Biochemist: The target is the molybdopterin synthase catalytic subunit from Gammaproteobacteria.

Target sequence: MDVIITSTDFSVTEHYDFVRAAAPHAGAVVMFVGLVRDFVSAQNYQQAGLVEVETAANIDYLELEHYPGMTEALCQDIVEQARERFSLDAVRVVHRVGKIAASEQIVLVVAASKHREDAFNGAQFVMDYLKTQATFWKKEVGTSGEQWLGLKQTDCDAAKRWGEPSDANNTHGNAHPNSQGTS

Starting minibinder: SRSLEELVEFLEGMDVSEPVRSDMRKGIDFFRNDKEKFIDFKIKNLEKTGNPEKAEEFRKFAAQ

In silico complex, binder last:
């Protein structure tokens, strides 16, 4: 199983071992772990369309929701695109939902391939697309109160380096980045 | 009742920022055979991305 959405914390080592067993001939493994930050950026509030935000707030926890069935399918589509585009031998994505305290783990991406460039690019591609294409709703809760965050322009900009995703949300990935501009 | 095409056109016509517009494109193919789930998803998505007034506008349009 390539994608796990769970309400509990996870062991990085367990999923690394899964990928190693699934890709015994890999020459490289890349892992990315996303954590709940413990500070609030005024720039993030501006990007979410908020008019004005009091600074100096801390984040106590992040509350994540997903749309069951759809979110899993979107994540699996992202993984399948990454596997094909970067010749990945195995991929594991673990994403938490529910209340996640500051500094705790949110997401793990493990990508294995024969060559290191594919593993690095694959892991980054998966993360960039998870932030923009998979449905996770995020609420930051801290000393200044709570709010749902929208899709950030910086995340959209980062995803553009891989080319335009399918607007129809098909399982057919656009696997030819050299024919598409990136910025 | 509104068709899926009419719902999509209404959503695309909303005056929203580009990140919100990109987010609104999600789920069209996934729910193309389940209009009720499409409507439920879009309302929740608008509410939980900071657009509750737009969610209510869409809810009213979809109910006609």
């Amino acid at each position: 199983m390539d994608v796990i959405i769970t309400s509990t914390d996870f062991s990085v080592t367990e999923h690394y071992d899964f990928v190693r067993a699934a890709a015994p001939h890999a020459g490289a493994v890349v892992m990315f772990v996303g954590l709940v930050r413990d500070f609030v950026s005024a720039q993030n509030y501006q990007q979410a369309g908020l008019v004005e935000v009091e600074t100096a707030a801390n984040i106590d926890y992040l509350e994540l929701e997903h749309y069951p069935g759809m979110t899993e399918a979107l994540c699996q589509d992202i993984v399948e695109q990454a596997r094909e585009r970067f010749s990945l031998d195995a991929v594991r994505v673990v994403h938490r939902v529910g209340k996640i305290a500051a500094s705790e783990q949110i997401v793990l991406v493990v990508a294995a391939s024969k060559h290191r460039e594919d593993a690095f690019n694959g892991a980054q591609f998966v993360m960039d697309y998870l932030k923009t294409q998979a449905t996770f709703w995020k609420k930051e809760v801290g000393t200044s109160g709570e709010q749902w965050l929208g899709l950030k322009q910086t995340d959209c900009d980062a995803a553009k380096r891989w080319g335009e995703p399918s607007d129809a949300n098909n399982t057919h990935g656009n696997a030819h980045p050299n024919s598409q501009g990136t910025s | 009742s509104r068709s899926l095409e009419e719902l999509v056109e209404f959503l695309e016509g909303m005056d929203v920022s580009e990140p919100v517009r990109s987010d609104m494109r999600k789920g069209i193919d996934f729910f193309r055979n389940d209009k009720e789930k499409f409507i439920d998803f879009k309302i929740k998505n608008l509410e939980k991305t900071g657009n509750p007034e737009k969610a209510e506008e869409f809810r009213k349009f979809a109910a006609q």

Every structure and binding effect we discuss is computed, not measured.

In the first step, is mutating the binder with D23H, F31L and F41V predicted to be enhancing, neutral or detrimental?

Structural biologist: Strongly detrimental, with no reliable pose. In the parent sequence, binder D23 touches target L151, F31 meets Y67 and M70, and F41 lies against Y67, M70, T135 and W137. Shrinking both aromatics may leave this largely hydrophobic patch poorly covered.

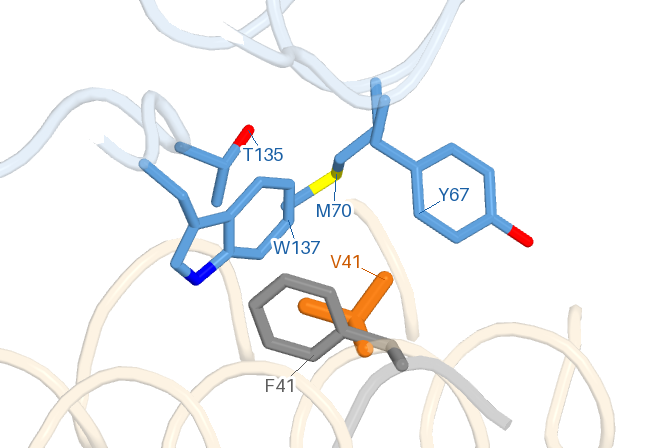
Binder mutation F41V (old side chain gray, new orange) is shown with target Y67, M70, T135 and W137 (blue). These views use one predicted model apiece and draw its polar contacts as dashes; the text follows the consensus of the predictions, so the two can differ.

Biochemist: Is the E18F, D29N, F41I variant predicted to bind better?

Structural biologist: No, far worse, and its placement is uncertain. Binder E18 and D29, on helix 2, have no stable target contacts, so I suspect the loss of the ring at 41, on helix 3.

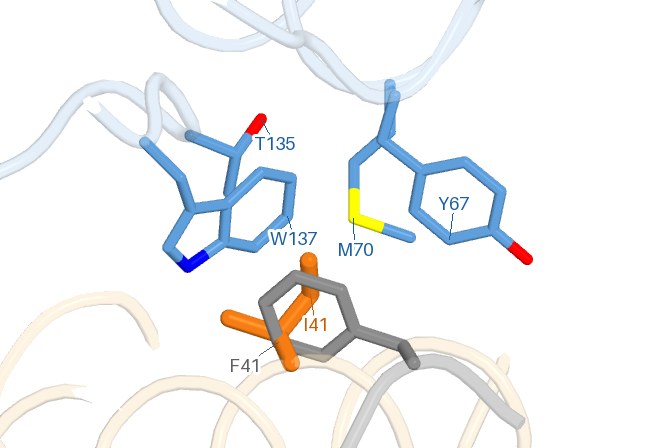
F41I is shown with target Y67, M70, T135 and W137.

Biochemist: Do D23R, R25L and K48F give a stronger or weaker binder?

Structural biologist: A much weaker one, as modelled, without a dependable pose. The parent's K48 forms a salt bridge with target E65 and rests on W137 and W148. Phenylalanine cannot pair charges, but D23R also reverses a charge beside target L151, so the cause is unresolved.

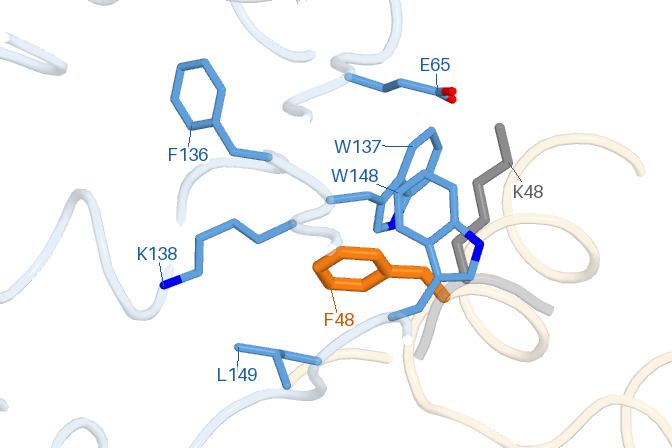
K48F, laid onto the parent's pose, is shown with target E65, W137 and W148.

Biochemist: How would you classify P19T, K26Q and N45Y?

Structural biologist: Detrimental in the prediction, and the pose moves. Binder T19 retains target L151 but loses Q153 and C156. Q26 reaches M70 and hydrogen-bonds to the target backbone at Q133 instead of T132. Y45 only grazes target W137, giving up asparagine's hydrogen bond.

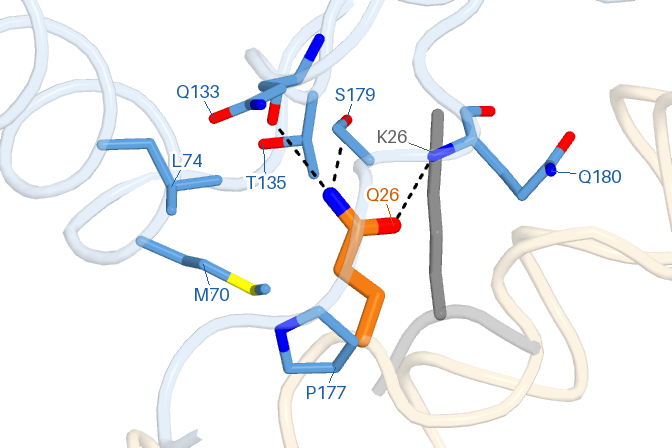
K26Q is shown with target M70, L74, Q133 and T135.

Biochemist: Are D23E, D29Y and F41I expected to improve binding?

Structural biologist: No, it is predicted far worse, with no trustworthy pose. Every variant so far with a branched aliphatic residue at binder position 41 fares badly, suggesting that the target's Y67 and W137 favor a broad ring, though other mutations always accompany it.

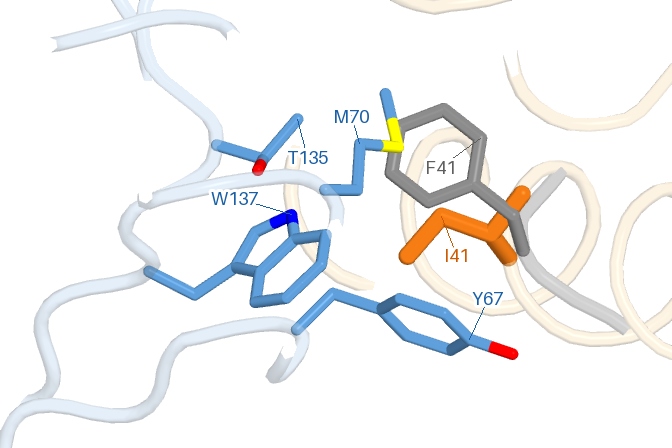
F41I is shown amid target Y67, M70, T135 and W137.

Biochemist: Stronger or weaker with I28Q, D40F and N45V?

Structural biologist: Much weaker by prediction, and the docking is unresolved. The new side chains cannot make binder D40's hydrogen bond to target Y67, or N45's to W137. I28 has no regular target contact, but making it polar might disturb the binder's fold.

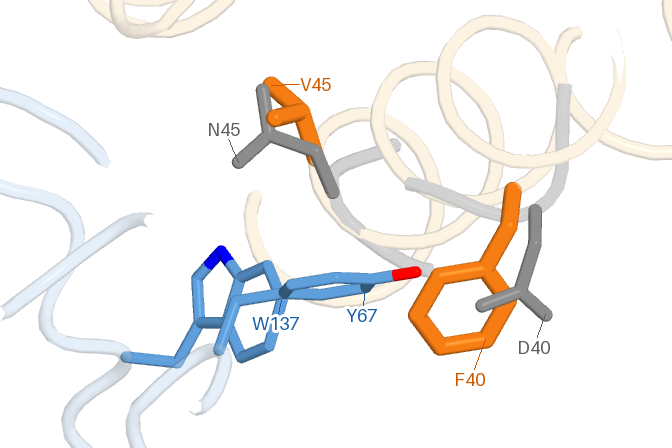
D40F and N45V, laid onto the parent's pose, are shown with target Y67 and W137.

Biochemist: What is the computed effect of K37Y, N45Y and K48Q?

Structural biologist: Strongly detrimental, leaving no credible pose. Binder K37 only brushes target Y67, so the likelier losses are N45's hydrogen bond to W137 and K48's salt bridge to E65.

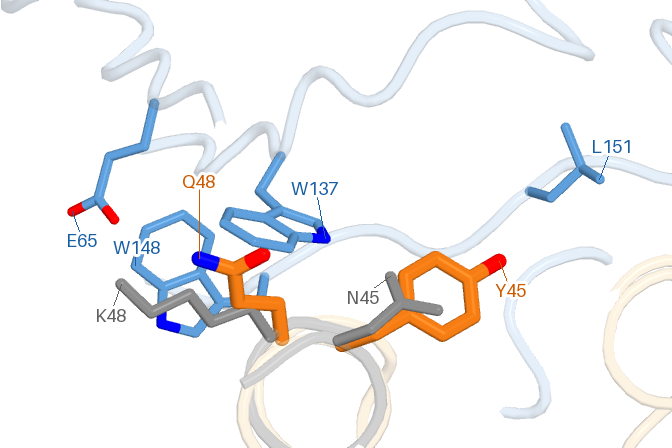
K48Q and N45Y, laid onto the parent's pose, are shown with target E65, W137, W148 and L151.

Biochemist: Is the K26R, F30I, K37R variant the better binder?

Structural biologist: No, it is predicted far worse and cannot be placed reliably. The parent's F30 covers target G69, M70 and A73, which isoleucine may not span. Arginine keeps K26's charge but might fit poorly against the target's T132 backbone.

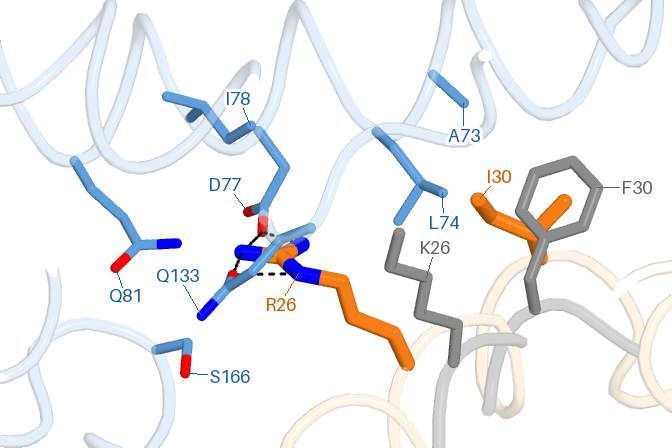
K26R and F30I are shown with target A73, L74, D77 and Q133.

Biochemist: Which describes F41Y, K42A and K48F, stronger or weaker?

Structural biologist: Much stronger, as predicted, so this becomes the parent sequence. Binder Y41 keeps the ring's contacts and adds a hydrogen bond to target T135. F48 trades the salt bridge and W148 contact for packing against target E65 and W137, while position 42 stays off the interface. The pose shifts, bringing binder D40 and K44 against Y67. K48F also appears in an earlier, much poorer variant, so context evidently matters.

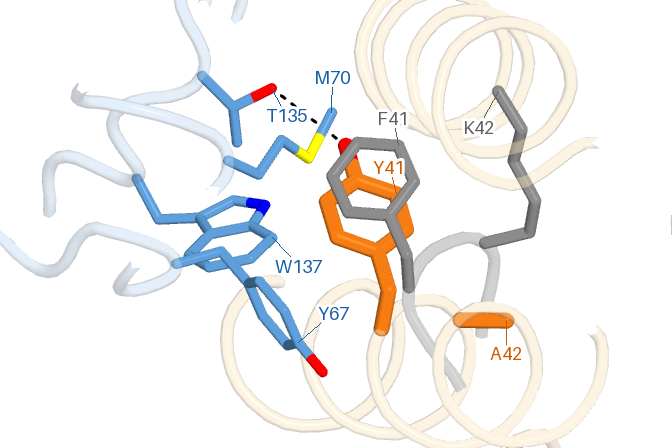
F41Y and K42A are shown with target Y67, M70, T135 and W137.

Biochemist: On that parent, how do you classify F30Y, D40E and Y41W?

Structural biologist: Predicted to be strongly detrimental. Binder Y30 keeps target M70 but loses A73 and L74, perhaps because a hydroxyl suits that nonpolar surface poorly. E40 still hydrogen-bonds to Y67 but no longer packs against it, and W41 loses T135 altogether.

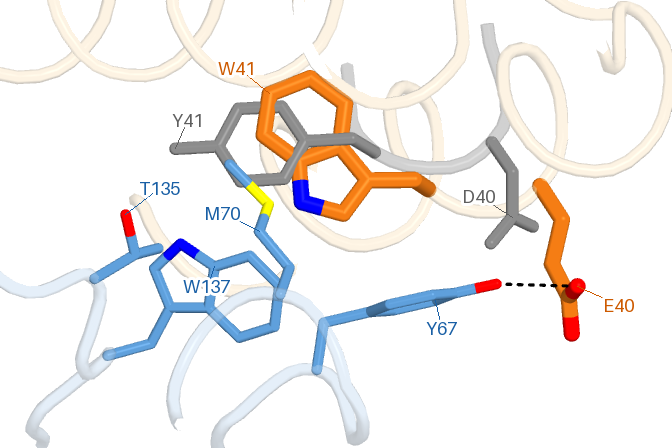
Y41W and D40E are shown with target Y67, M70, T135 and W137.

Biochemist: Do P19Q, K26F and F48M make a better binder?

Structural biologist: No, a far worse one in the model, with a shifted pose. Binder F26 finds target M70 and L74 but cannot hydrogen-bond to the T132 backbone. Q19 moves from G150 to L151, M48 exchanges E65 for W148, and Y41 loses T135. The new hydrophobic contacts apparently fail to compensate.

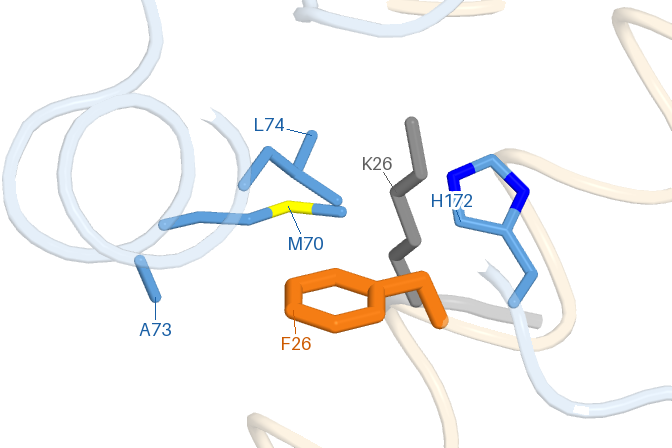
K26F, with the old binder laid onto the new pose, is shown with target M70, A73 and L74.

Biochemist: Is the P19I, K26V, N45M variant stronger or weaker?

Structural biologist: It is computed to be much weaker. Binder I19 and M45 keep touching target G150 and W137, respectively, but short V26 only skims its surroundings. Hydrogen bonds from binder positions 26, 41 and 45 all disappear, which may explain the drop.

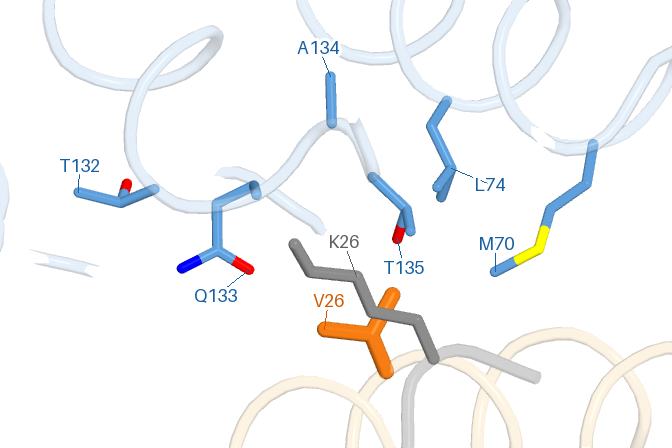
K26V is shown with target M70, L74, T132, Q133 and T135.

Biochemist: Are S22N, K37G and F48R enhancing, neutral or detrimental?

Structural biologist: Detrimental, the prediction says. Binder R48 restores a salt bridge to target E65 and touches W137 and W148, so its contacts don't explain the decline. N22 loses a faint L151 contact, P19 leaves G150, and glycine at 37 may destabilize helix 3.

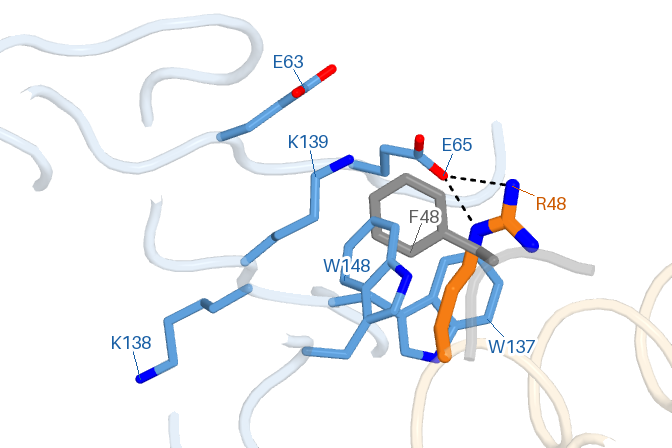
F48R is shown with target E65, W137 and W148.

Biochemist: Is binding predicted to improve with K26D, F31L and Y41W?

Structural biologist: No, it is far worse, with no convincing pose. Aspartate cannot donate lysine's hydrogen bond to the target's T132 backbone, leucine offers less surface to Y67 and M70, and tryptophan may be too bulky at 41.

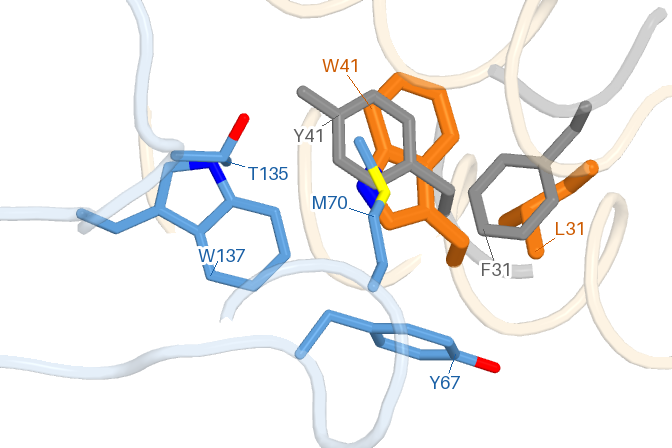
Y41W and F31L are shown with target Y67, M70, T135 and W137.

Biochemist: Stronger or weaker with F31W, N45V and E53K?

Structural biologist: Stronger by prediction, and these mutations enter the parent sequence. Binder W31 presents a larger ring to target Y67 and M70. V45 stays against W137 without a hydrogen bond, while D23 now both touches and hydrogen-bonds to that tryptophan. K53 makes no lasting contact. Y41 loses its bond to T135, so that bond seems dispensable. No single mutation can be credited.

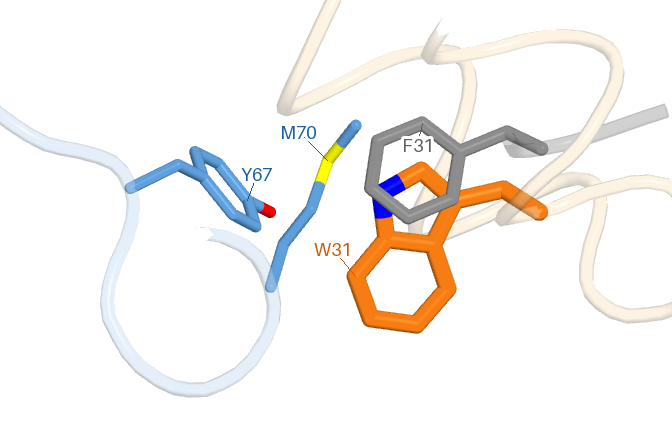
F31W is shown with target Y67 and M70.

Biochemist: How would you classify D23E, Y41F and F48R?

Structural biologist: Detrimental, as modelled. Binder E23 keeps the hydrogen bond to target W137 but loses the packing. F41 touches the same residues as tyrosine, and R48 forms a salt bridge with E65. Both F48R variants trail their parents, hinting that the ring serves better here than a charge pair.

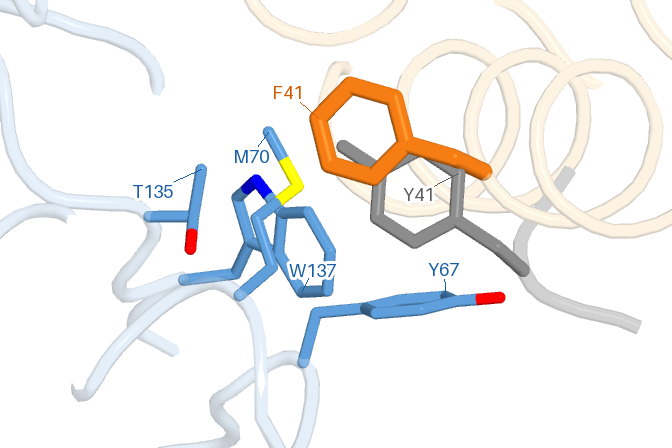
Y41F is shown with target Y67, M70, T135 and W137.

Biochemist: Which design is best overall?

Structural biologist: The one carrying F31W, F41Y, K42A, N45V, K48F and E53K. It is predicted to bind far better than the start, with a confidently modelled interface.

Final sequence: SRSLEELVEFLEGMDVSEPVRSDMRKGIDFWRNDKEKFIDYAIKVLEFTGNPKKAEEFRKFAAQ

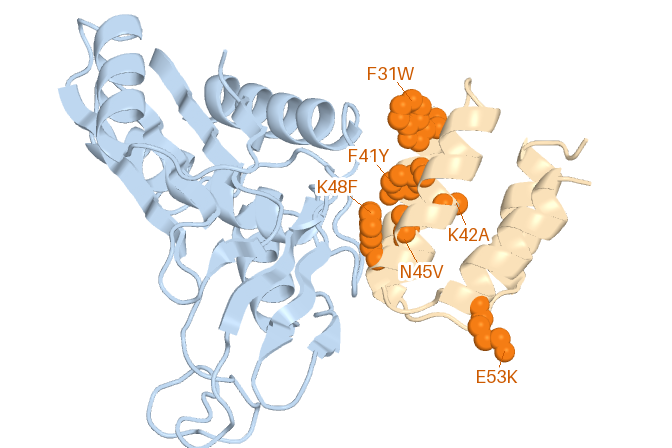
The final complex shows the target in pale blue and the binder in pale orange, with side chains that differ from the start as orange spheres.

Biochemist: What does this target want from a binder?

Structural biologist: The predictions favor aromatic cover from helices 2 and 3: binder F30 on target M70 and A73, W31 on Y67 and M70, Y41 among Y67, M70, T135 and W137, and F48 across E65, W137 and W148. Smaller nonpolar residues complete the surface, with V45 on target W137 and P19 on L151. The favored polar anchors are binder K26 to the target backbone at T132 and Q133, D40 to Y67, and D23 to W137.

They disfavor aliphatic residues at binder positions 30, 31 and 41, tyrosine at 30, tryptophan at 41, arginine at 48, and replacing K26. Since the mutations always come in groups, each of these preferences remains an inference.